# Side-chain replacements in a minibinder against PuuR

The target is the HTH-type transcriptional regulator PuuR from Bacillota.

Target sequence: MIGEISKKIRDLRKEHNFTLKDLSERTGLSVSFISQIENGSSSLAITSLKKIADALNVNISYFFKAPETRNFLVKAAEEKTFKIEGSNSEFIRISGDFPSRTMESMLVIIPPEQTHGSRFNHPGEEFVYVLEGGLIVTLDNTEYFVGAGDSIQYPSTILHSWKNPLKQNTKLICVITPLIF

Starting binder sequence: DEELYKILETVYALKEMIEDGIFNIYSKKDLKKVIEGVKEMMKIVGIKSNWLYFSLYNILKYLERLYENK

Here is the predicted structure of the unmutated complex.
Amino acid sequence: MIGEISKKIRDLRKEHNFTLKDLSERTGLSVSFISQIENGSSSLAITSLKKIADALNVNISYFFKAPETRNFLVKAAEEKTFKIEGSNSEFIRISGDFPSRTMESMLVIIPPEQTHGSRFNHPGEEFVYVLEGGLIVTLDNTEYFVGAGDSIQYPSTILHSWKNPLKQNTKLICVITPLIF
Amino acid sequence: DEELYKILETVYALKEMIEDGIFNIYSKKDLKKVIEGVKEMMKIVGIKSNWLYFSLYNILKYLERLYENK
Repeated sequence: MIGEISKKIRDLRKEHNFTLKDLSERTGLSVSFISQIENGSSSLAITSLKKIADALNVNISYFFKAPETRNFLVKAAEEKTFKIEGSNSEFIRISGDFPSRTMESMLVIIPPEQTHGSRFNHPGEEFVYVLEGGLIVTLDNTEYFVGAGDSIQYPSTILHSWKNPLKQNTKLICVITPLIF
Repeated sequence: DEELYKILETVYALKEMIEDGIFNIYSKKDLKKVIEGVKEMMKIVGIKSNWLYFSLYNILKYLERLYENK
């Protein structure tokens, strides 16, 4: 983290064609201190970093962004299953991992009679494609049966819920957009 | 449901704090308190909203990675 911030400071200073003296004058920090920061030799207080950010015409958050993760491919062998409190369903996150992504993609296995969702709506859209079994999707007061090979897509501003009405597991792909985080 | 909407407000606040890098300067102890708070909100949300749950899950994984790197 600190070494990456130090490198970003030096690189951005050089992009502005600022010397250490130039940055010192603009921040009120000593040349020695800025040199120590850029070499990773000094602890950074957030107030000092804000002065540097202002002098380099960036928001302070620029320095805290990790190197961008760019994992576009998700291999089946690397999938990790998790469960949600109050559900016996299994969830596998199959989304890529990169900055500012807006979609969440899941593989979901829903056991008999399990329900998801309630009277909570939200902005966005949801898409469901059933791989095996079947799912009842209720939109407001209308029930839709989504069989294997079927899909359904709806605005999330409509109240929505899922139920597996079968005596077997239902397996589906779900996409939810946009994410908050 | 008032509780879910309060959790939603908290999720947006957490997002802003992450984007501003505020948690990078938290102590390990203080960050652990935030992580436990996120886990408690996930228990409350449960199956009531997949969207809100997954938003909290993503925040949790970010904060846990940050915690492990301290």

Every structure and binding outcome described here is a prediction, and none is an experimental measurement.

Candidate 1. K43Q, in the binder's second helix, leaves predicted affinity essentially unchanged. Glutamine rests against the target's E85 as lysine does, so a positive charge seems unnecessary here. The starting design remains the parent, the best design so far, on which the next candidate is built.

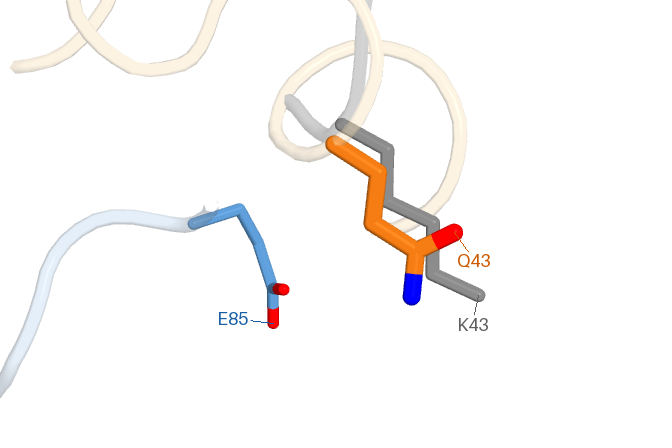
K43Q beside target E85, with the old side chain in gray, the new one in orange and target residues in blue. These views use one predicted model apiece and draw its polar contacts as dashes; the text follows the consensus of the predictions, so the two can differ.

Candidate 2. With L8R, I25L, S55N and Y62K, the modelled interface holds level. Binder R8 and N55 add hydrogen bonds to the target backbone at N121 and I180, but binder N58 loses its hold on target F181. Gains and losses may cancel, and the parent stays.

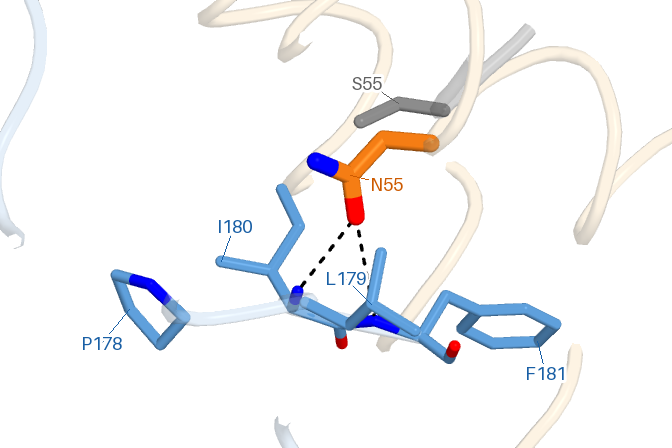
S55N with target P178, L179, I180 and F181.

Candidate 3. N58W, in the third helix, makes no real difference to predicted affinity. Asparagine hydrogen-bonds to the target's R93, E104 and F181 backbone, whereas tryptophan simply lies against these residues. Broader contact may compensate for the lost bonds. The replacement is not kept.

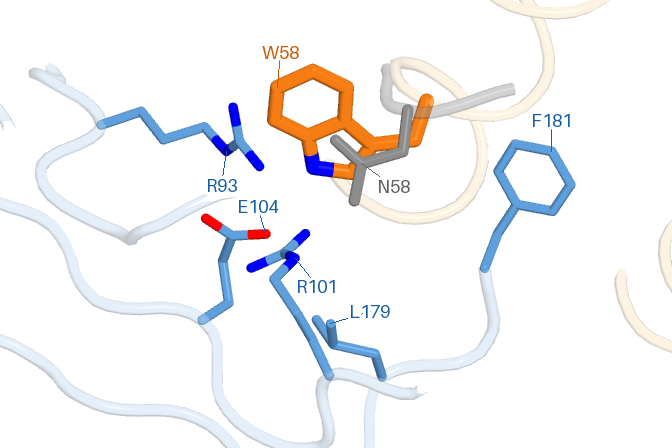
N58W among target R93, R101, E104, L179 and F181.

Candidate 4. V11L, G21W, G46A and W51S together make the modelled interface deteriorate sharply, leaving no reliable binding position. In the parent, W51 nestles among target F120, H122, P123, I176 and I180 and hydrogen-bonds to the P178 backbone. Serine cannot fill that space, which is a likely cause, although replacing the glycines could also disturb the binder's loops. All are discarded.

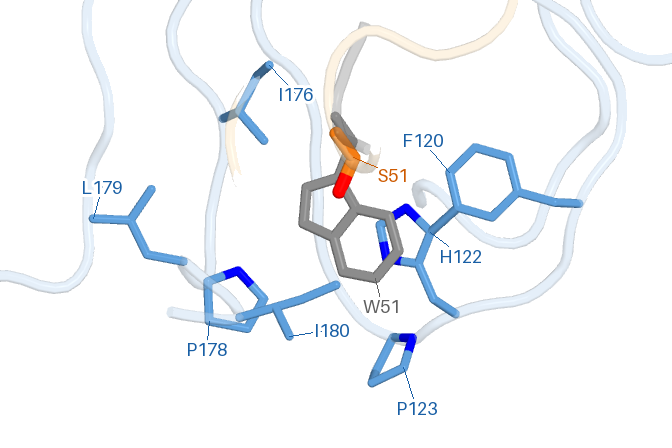
W51S with target F120, H122, P123, I176, P178 and I180.

Candidate 5. K48R and K70L increase predicted affinity. In the loop before the third helix, R48 preserves lysine's backbone hydrogen bonds to target S118 and also leans against that residue. Binder D1 now bonds to target S118 and R119. L70 has no lasting target contact, so the loop is the likelier, though unproven, source of the gain. This becomes the parent.

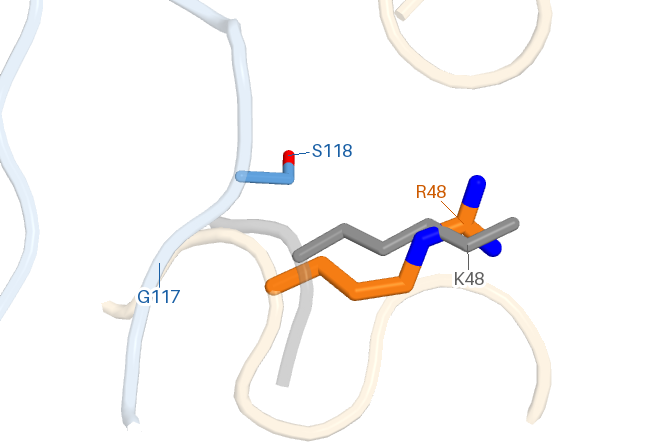
K48R next to target G117 and S118.

Candidate 6. R48I, S49G, F54E and Y62H cause a large decrease in predicted affinity, and the binder finds no dependable placement. The parent's F54 sits against target F82, F91, M106 and L179, with the acidic E104 alongside. Glutamate would bring negative charge into this largely oily patch, a plausible penalty, though the other replacements also alter interface residues. The parent is retained.

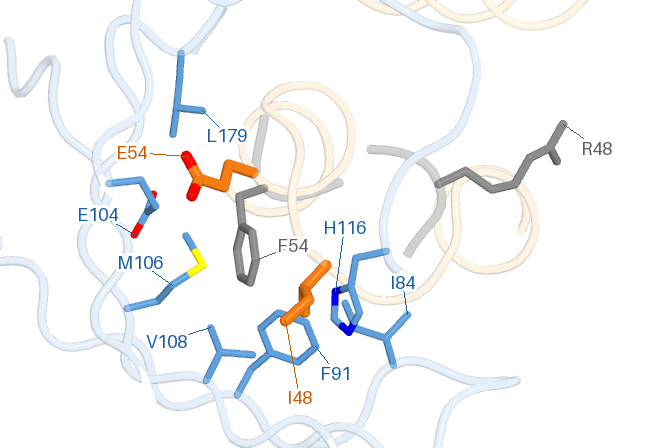
F54E and R48I overlaid on the parent's pose, with target F91, E104, M106, H116 and L179.

Candidate 7. Y5F and Y53I lead the modelled interface to deteriorate. In the first helix, F5 still touches target F120 but lacks tyrosine's hydroxyl, and the hydrogen bonds to target N121 disappear. I53 keeps contact with target I84, while binder D1 lets go of target S118. The lost polar contacts may explain the decline, and neither replacement is kept.

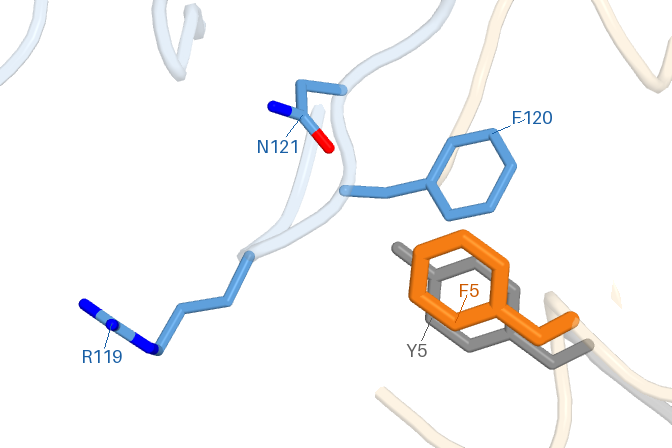
Y5F beside target R119, F120 and N121.

Candidate 8. With N50L, F54M, Y57W and K61E, all in the third helix, the modelled interface improves. L50 settles against target F91, M106 and I176, a hydrophobic surface that asparagine hardly reaches. M54 keeps contact with target F82, E104 and M106, and W57 spans target F82 and R93. E61 forms a salt bridge with R93, where lysine has no steady partner. Better hydrophobic filling and charge pairing may both contribute, and the whole set passes to the new parent.

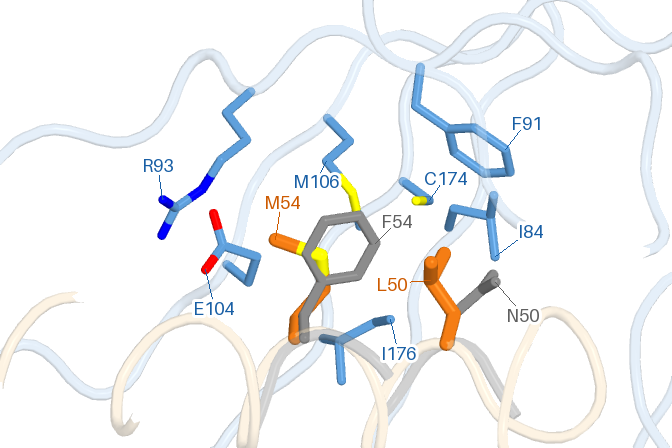
F54M and N50L with target I84, F91, E104, M106 and I176.

Candidate 9. Y12H, E19I, R48N and Y53Q decrease predicted affinity. H12 and Q53 still meet target I180 and I84, respectively, and I19 makes no stable contact. N48 shifts its backbone bonding from target S118 to R119, while binder D1 loses its bonds to both. That rearrangement may be costly, and the parent stands.

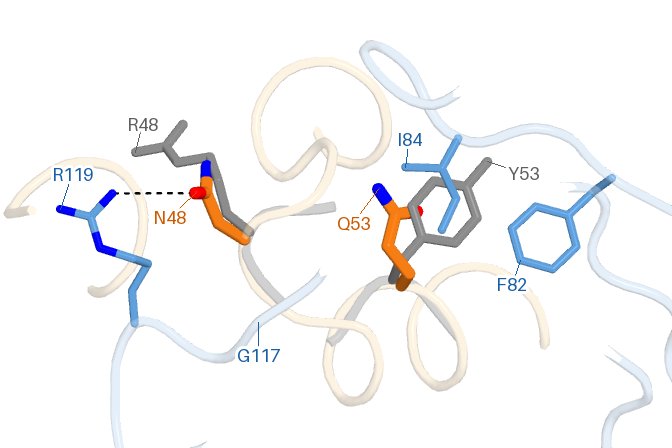
R48N and Y53Q, with the parent overlaid on the new pose, near target F82, I84, G117 and R119.

Candidate 10. D1Q, V11Y, N69I and L70I yield a decrease in predicted affinity. Q1 still bonds to target S118 but loses the backbone pairing with R119, and the new isoleucines only graze the target. Y11 bonds to the target's I180 backbone, yet binder W51 loses contact with target P123 and L179, perhaps because the bulkier tyrosine disturbs its seating. The set is dropped.

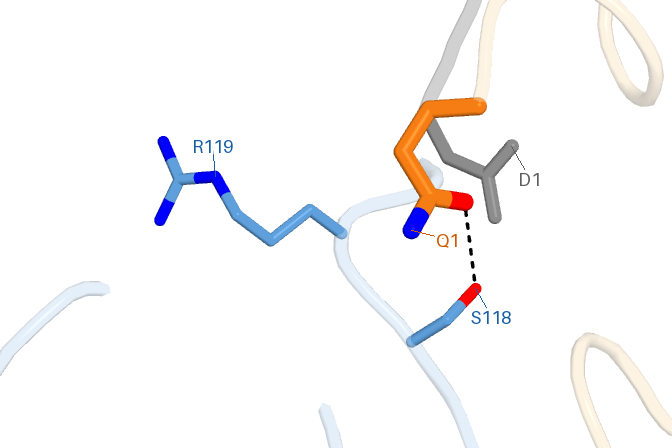
D1Q with target S118 and R119.

Candidate 11. I47P leaves the modelled interface about as good as before. This loop proline gives up isoleucine's contact with target I84 and backbone bond to E85, but stays against G86, S87 and H116. Proline has no backbone NH, yet its carbonyl can still bond to target G117, which may be why it is tolerated. The parent keeps isoleucine.

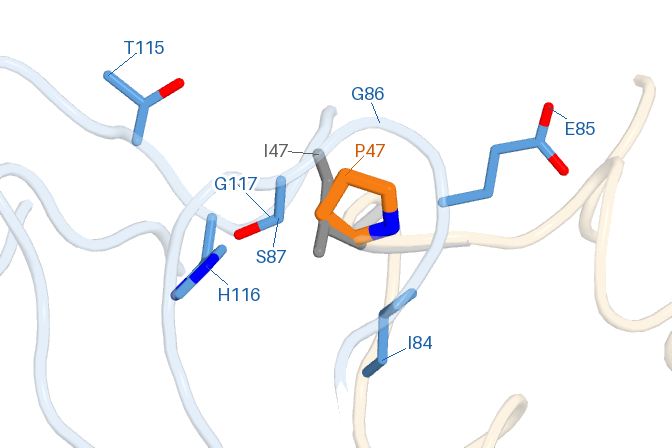
I47P with target I84, E85, G86, S87, H116 and G117.

Candidate 12. Under Y5R, I47P, E61F and N69Q, the modelled interface deteriorates. R5 reproduces tyrosine's contacts, and proline alone is neutral. F61 trades the salt bridge with target R93 for contact with target K80, and binder D1 loses its bonds to target S118 and R119. The missing charge pair is a reasonable suspect. Nothing is carried forward.

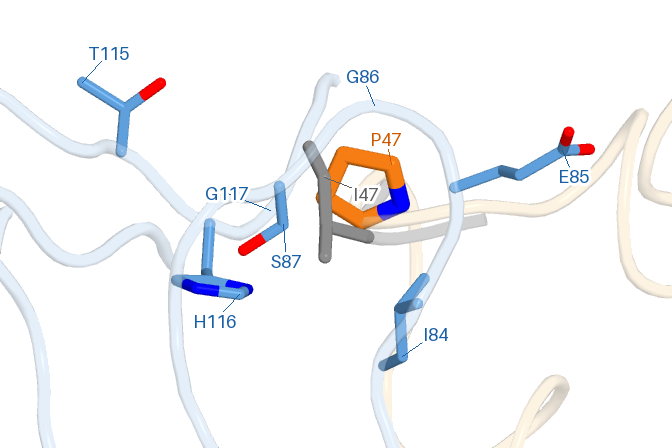
I47P near target G86, S87, H116 and G117.

Candidate 13. L8E, in the first helix, increases predicted affinity. Leucine touches target F120 and I180, whereas glutamate keeps only F120, and binder K15 gains contact with target F181. The gain belongs to this single replacement, but the contacts do not clearly explain it. E8 joins the parent.

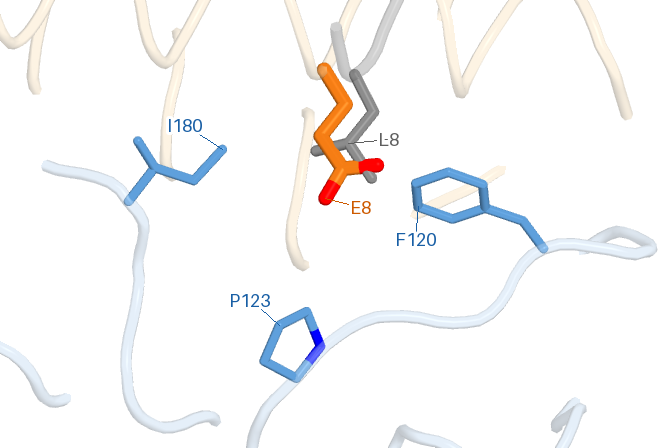
L8E with target F120, P123 and I180.

Candidate 14. N24D, L50A, I59V and N69R bring a decrease in predicted affinity. Alanine is too short to maintain leucine's contact with target F91, M106 and W162, while V59 still reaches target F181. New contacts from D24 and R69 around target F64 apparently do not repay the vacated hydrophobic space. The parent is unchanged.

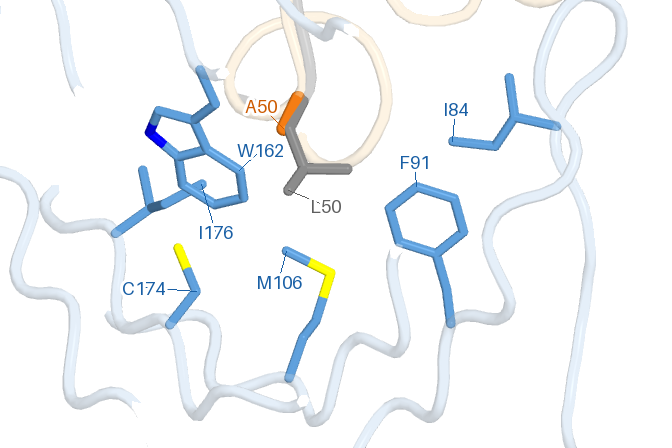
L50A facing target F91, M106, W162 and I176.

Candidate 15. I47P, now on the parent carrying E8, leaves predicted affinity steady. Proline exchanges contact with target I84 and H116 for G86, and preserves the S87 contact and the backbone bond to G117. The exchange looks even, and isoleucine stays.

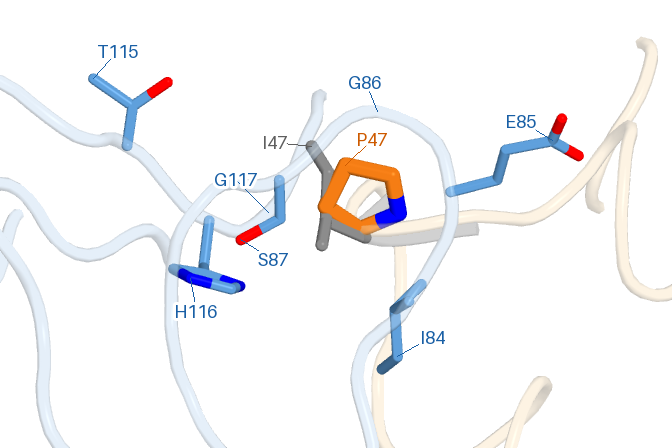
I47P alongside target I84, G86, S87, H116 and G117.

Candidate 16. Y5R and D20A have little effect on predicted affinity. Arginine, like tyrosine, lies against target F120 and hydrogen-bonds to N121, and binder position 20 remains peripheral. Binder D1 loses its bonds to target S118 and R119 without an evident penalty, so their loss need not explain earlier declines. The parent stays.

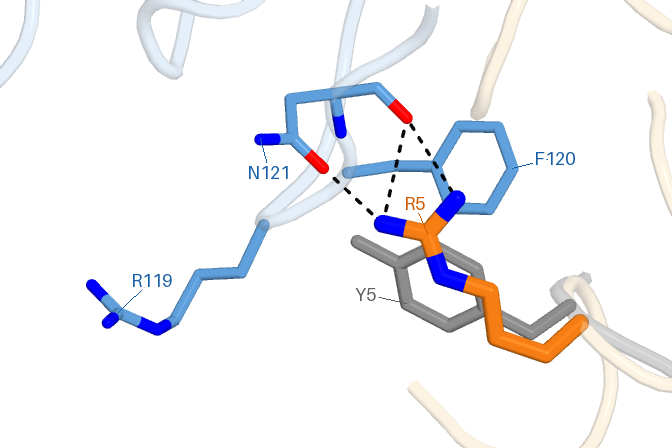
Y5R with target R119, F120 and N121.

Candidate 17. With D20W, I47T, S49L and Y53W, predicted affinity decreases. W20, T47 and W53 newly reach target I46, F91 and F82, respectively, and L49 still meets target F120. However, binder D1 and Y5 lose hydrogen bonds along target S118 to N121. The added bulk may shift the binder unfavorably, and the set is discarded.

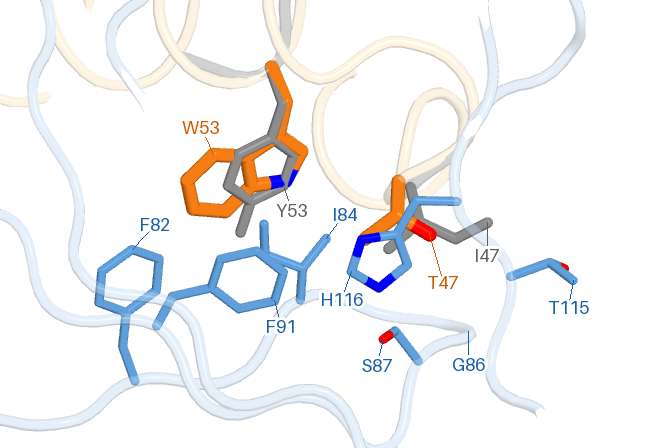
I47T and Y53W, with the parent overlaid on the new pose, near target F82, I84, S87, F91 and H116.

Candidate 18. V11A, I47P, W57K and N69Q improve the modelled interface. A11 still touches target I180, and P47 fits against target G86, S87 and H116 while retaining the G117 bond. K57 gives up tryptophan's contact with target F82 and only brushes R93, and Q69 has no steady partner. These contacts offer no clear reason for the gain, and proline alone is neutral on this parent. All the replacements are kept.

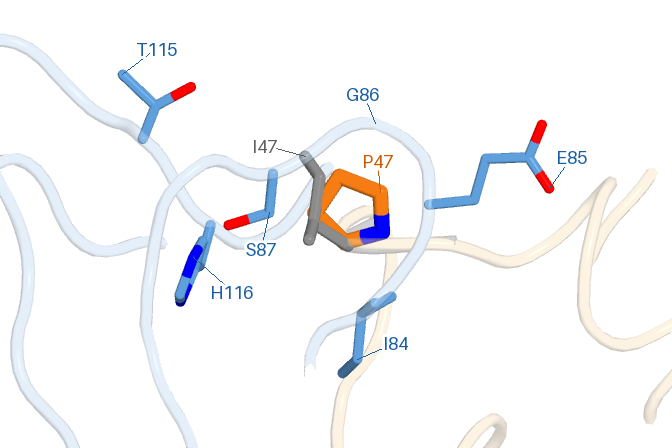
I47P, with the parent overlaid on the new pose, near target G86, S87 and H116.

Candidate 18 is the best design overall, with a confidently modelled interface and a large increase in predicted affinity over the start. It carries L8E, V11A, I47P, K48R, N50L, F54M, Y57K, K61E, N69Q and K70L.

Final binder sequence: DEELYKIEETAYALKEMIEDGIFNIYSKKDLKKVIEGVKEMMKIVGPRSLWLYMSLKNILEYLERLYEQL

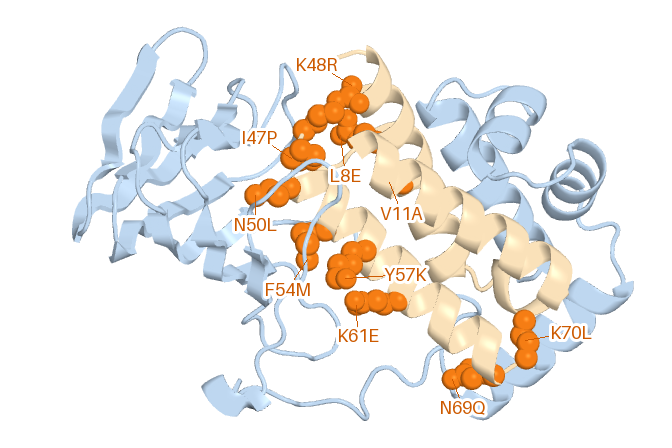
The final complex, with the target in pale blue, the binder in pale orange and side chains that differ from the start as orange spheres.

Against PuuR, the predictions favor a hydrophobic center on the binder's third helix: a large aromatic at 51 among target F120, P123 and I180, leucine at 50 against target F91 and W162, and methionine or phenylalanine at 54 over target M106. Binder A11, Y12 and K15 cover target I180, while I18, I59 and Y62 meet target F181.

At the edges, they favor polar partners: glutamate at binder 61 for target R93, tyrosine or arginine at binder 5 for target N121, and backbone bonds from binder 47 and 48 to target G117 and S118. Isoleucine or proline suits 47, and arginine suits 48. Glutamate over leucine at binder 8 is the only gain traced to one replacement.

The predictions argue against shrinking binder 50 or 51, placing an acid at 54, removing the charge pair at 61, or replacing Y53 beside target I84, although each warning comes from candidates with several replacements. Extra bulk and extra contacts do not in themselves increase predicted affinity.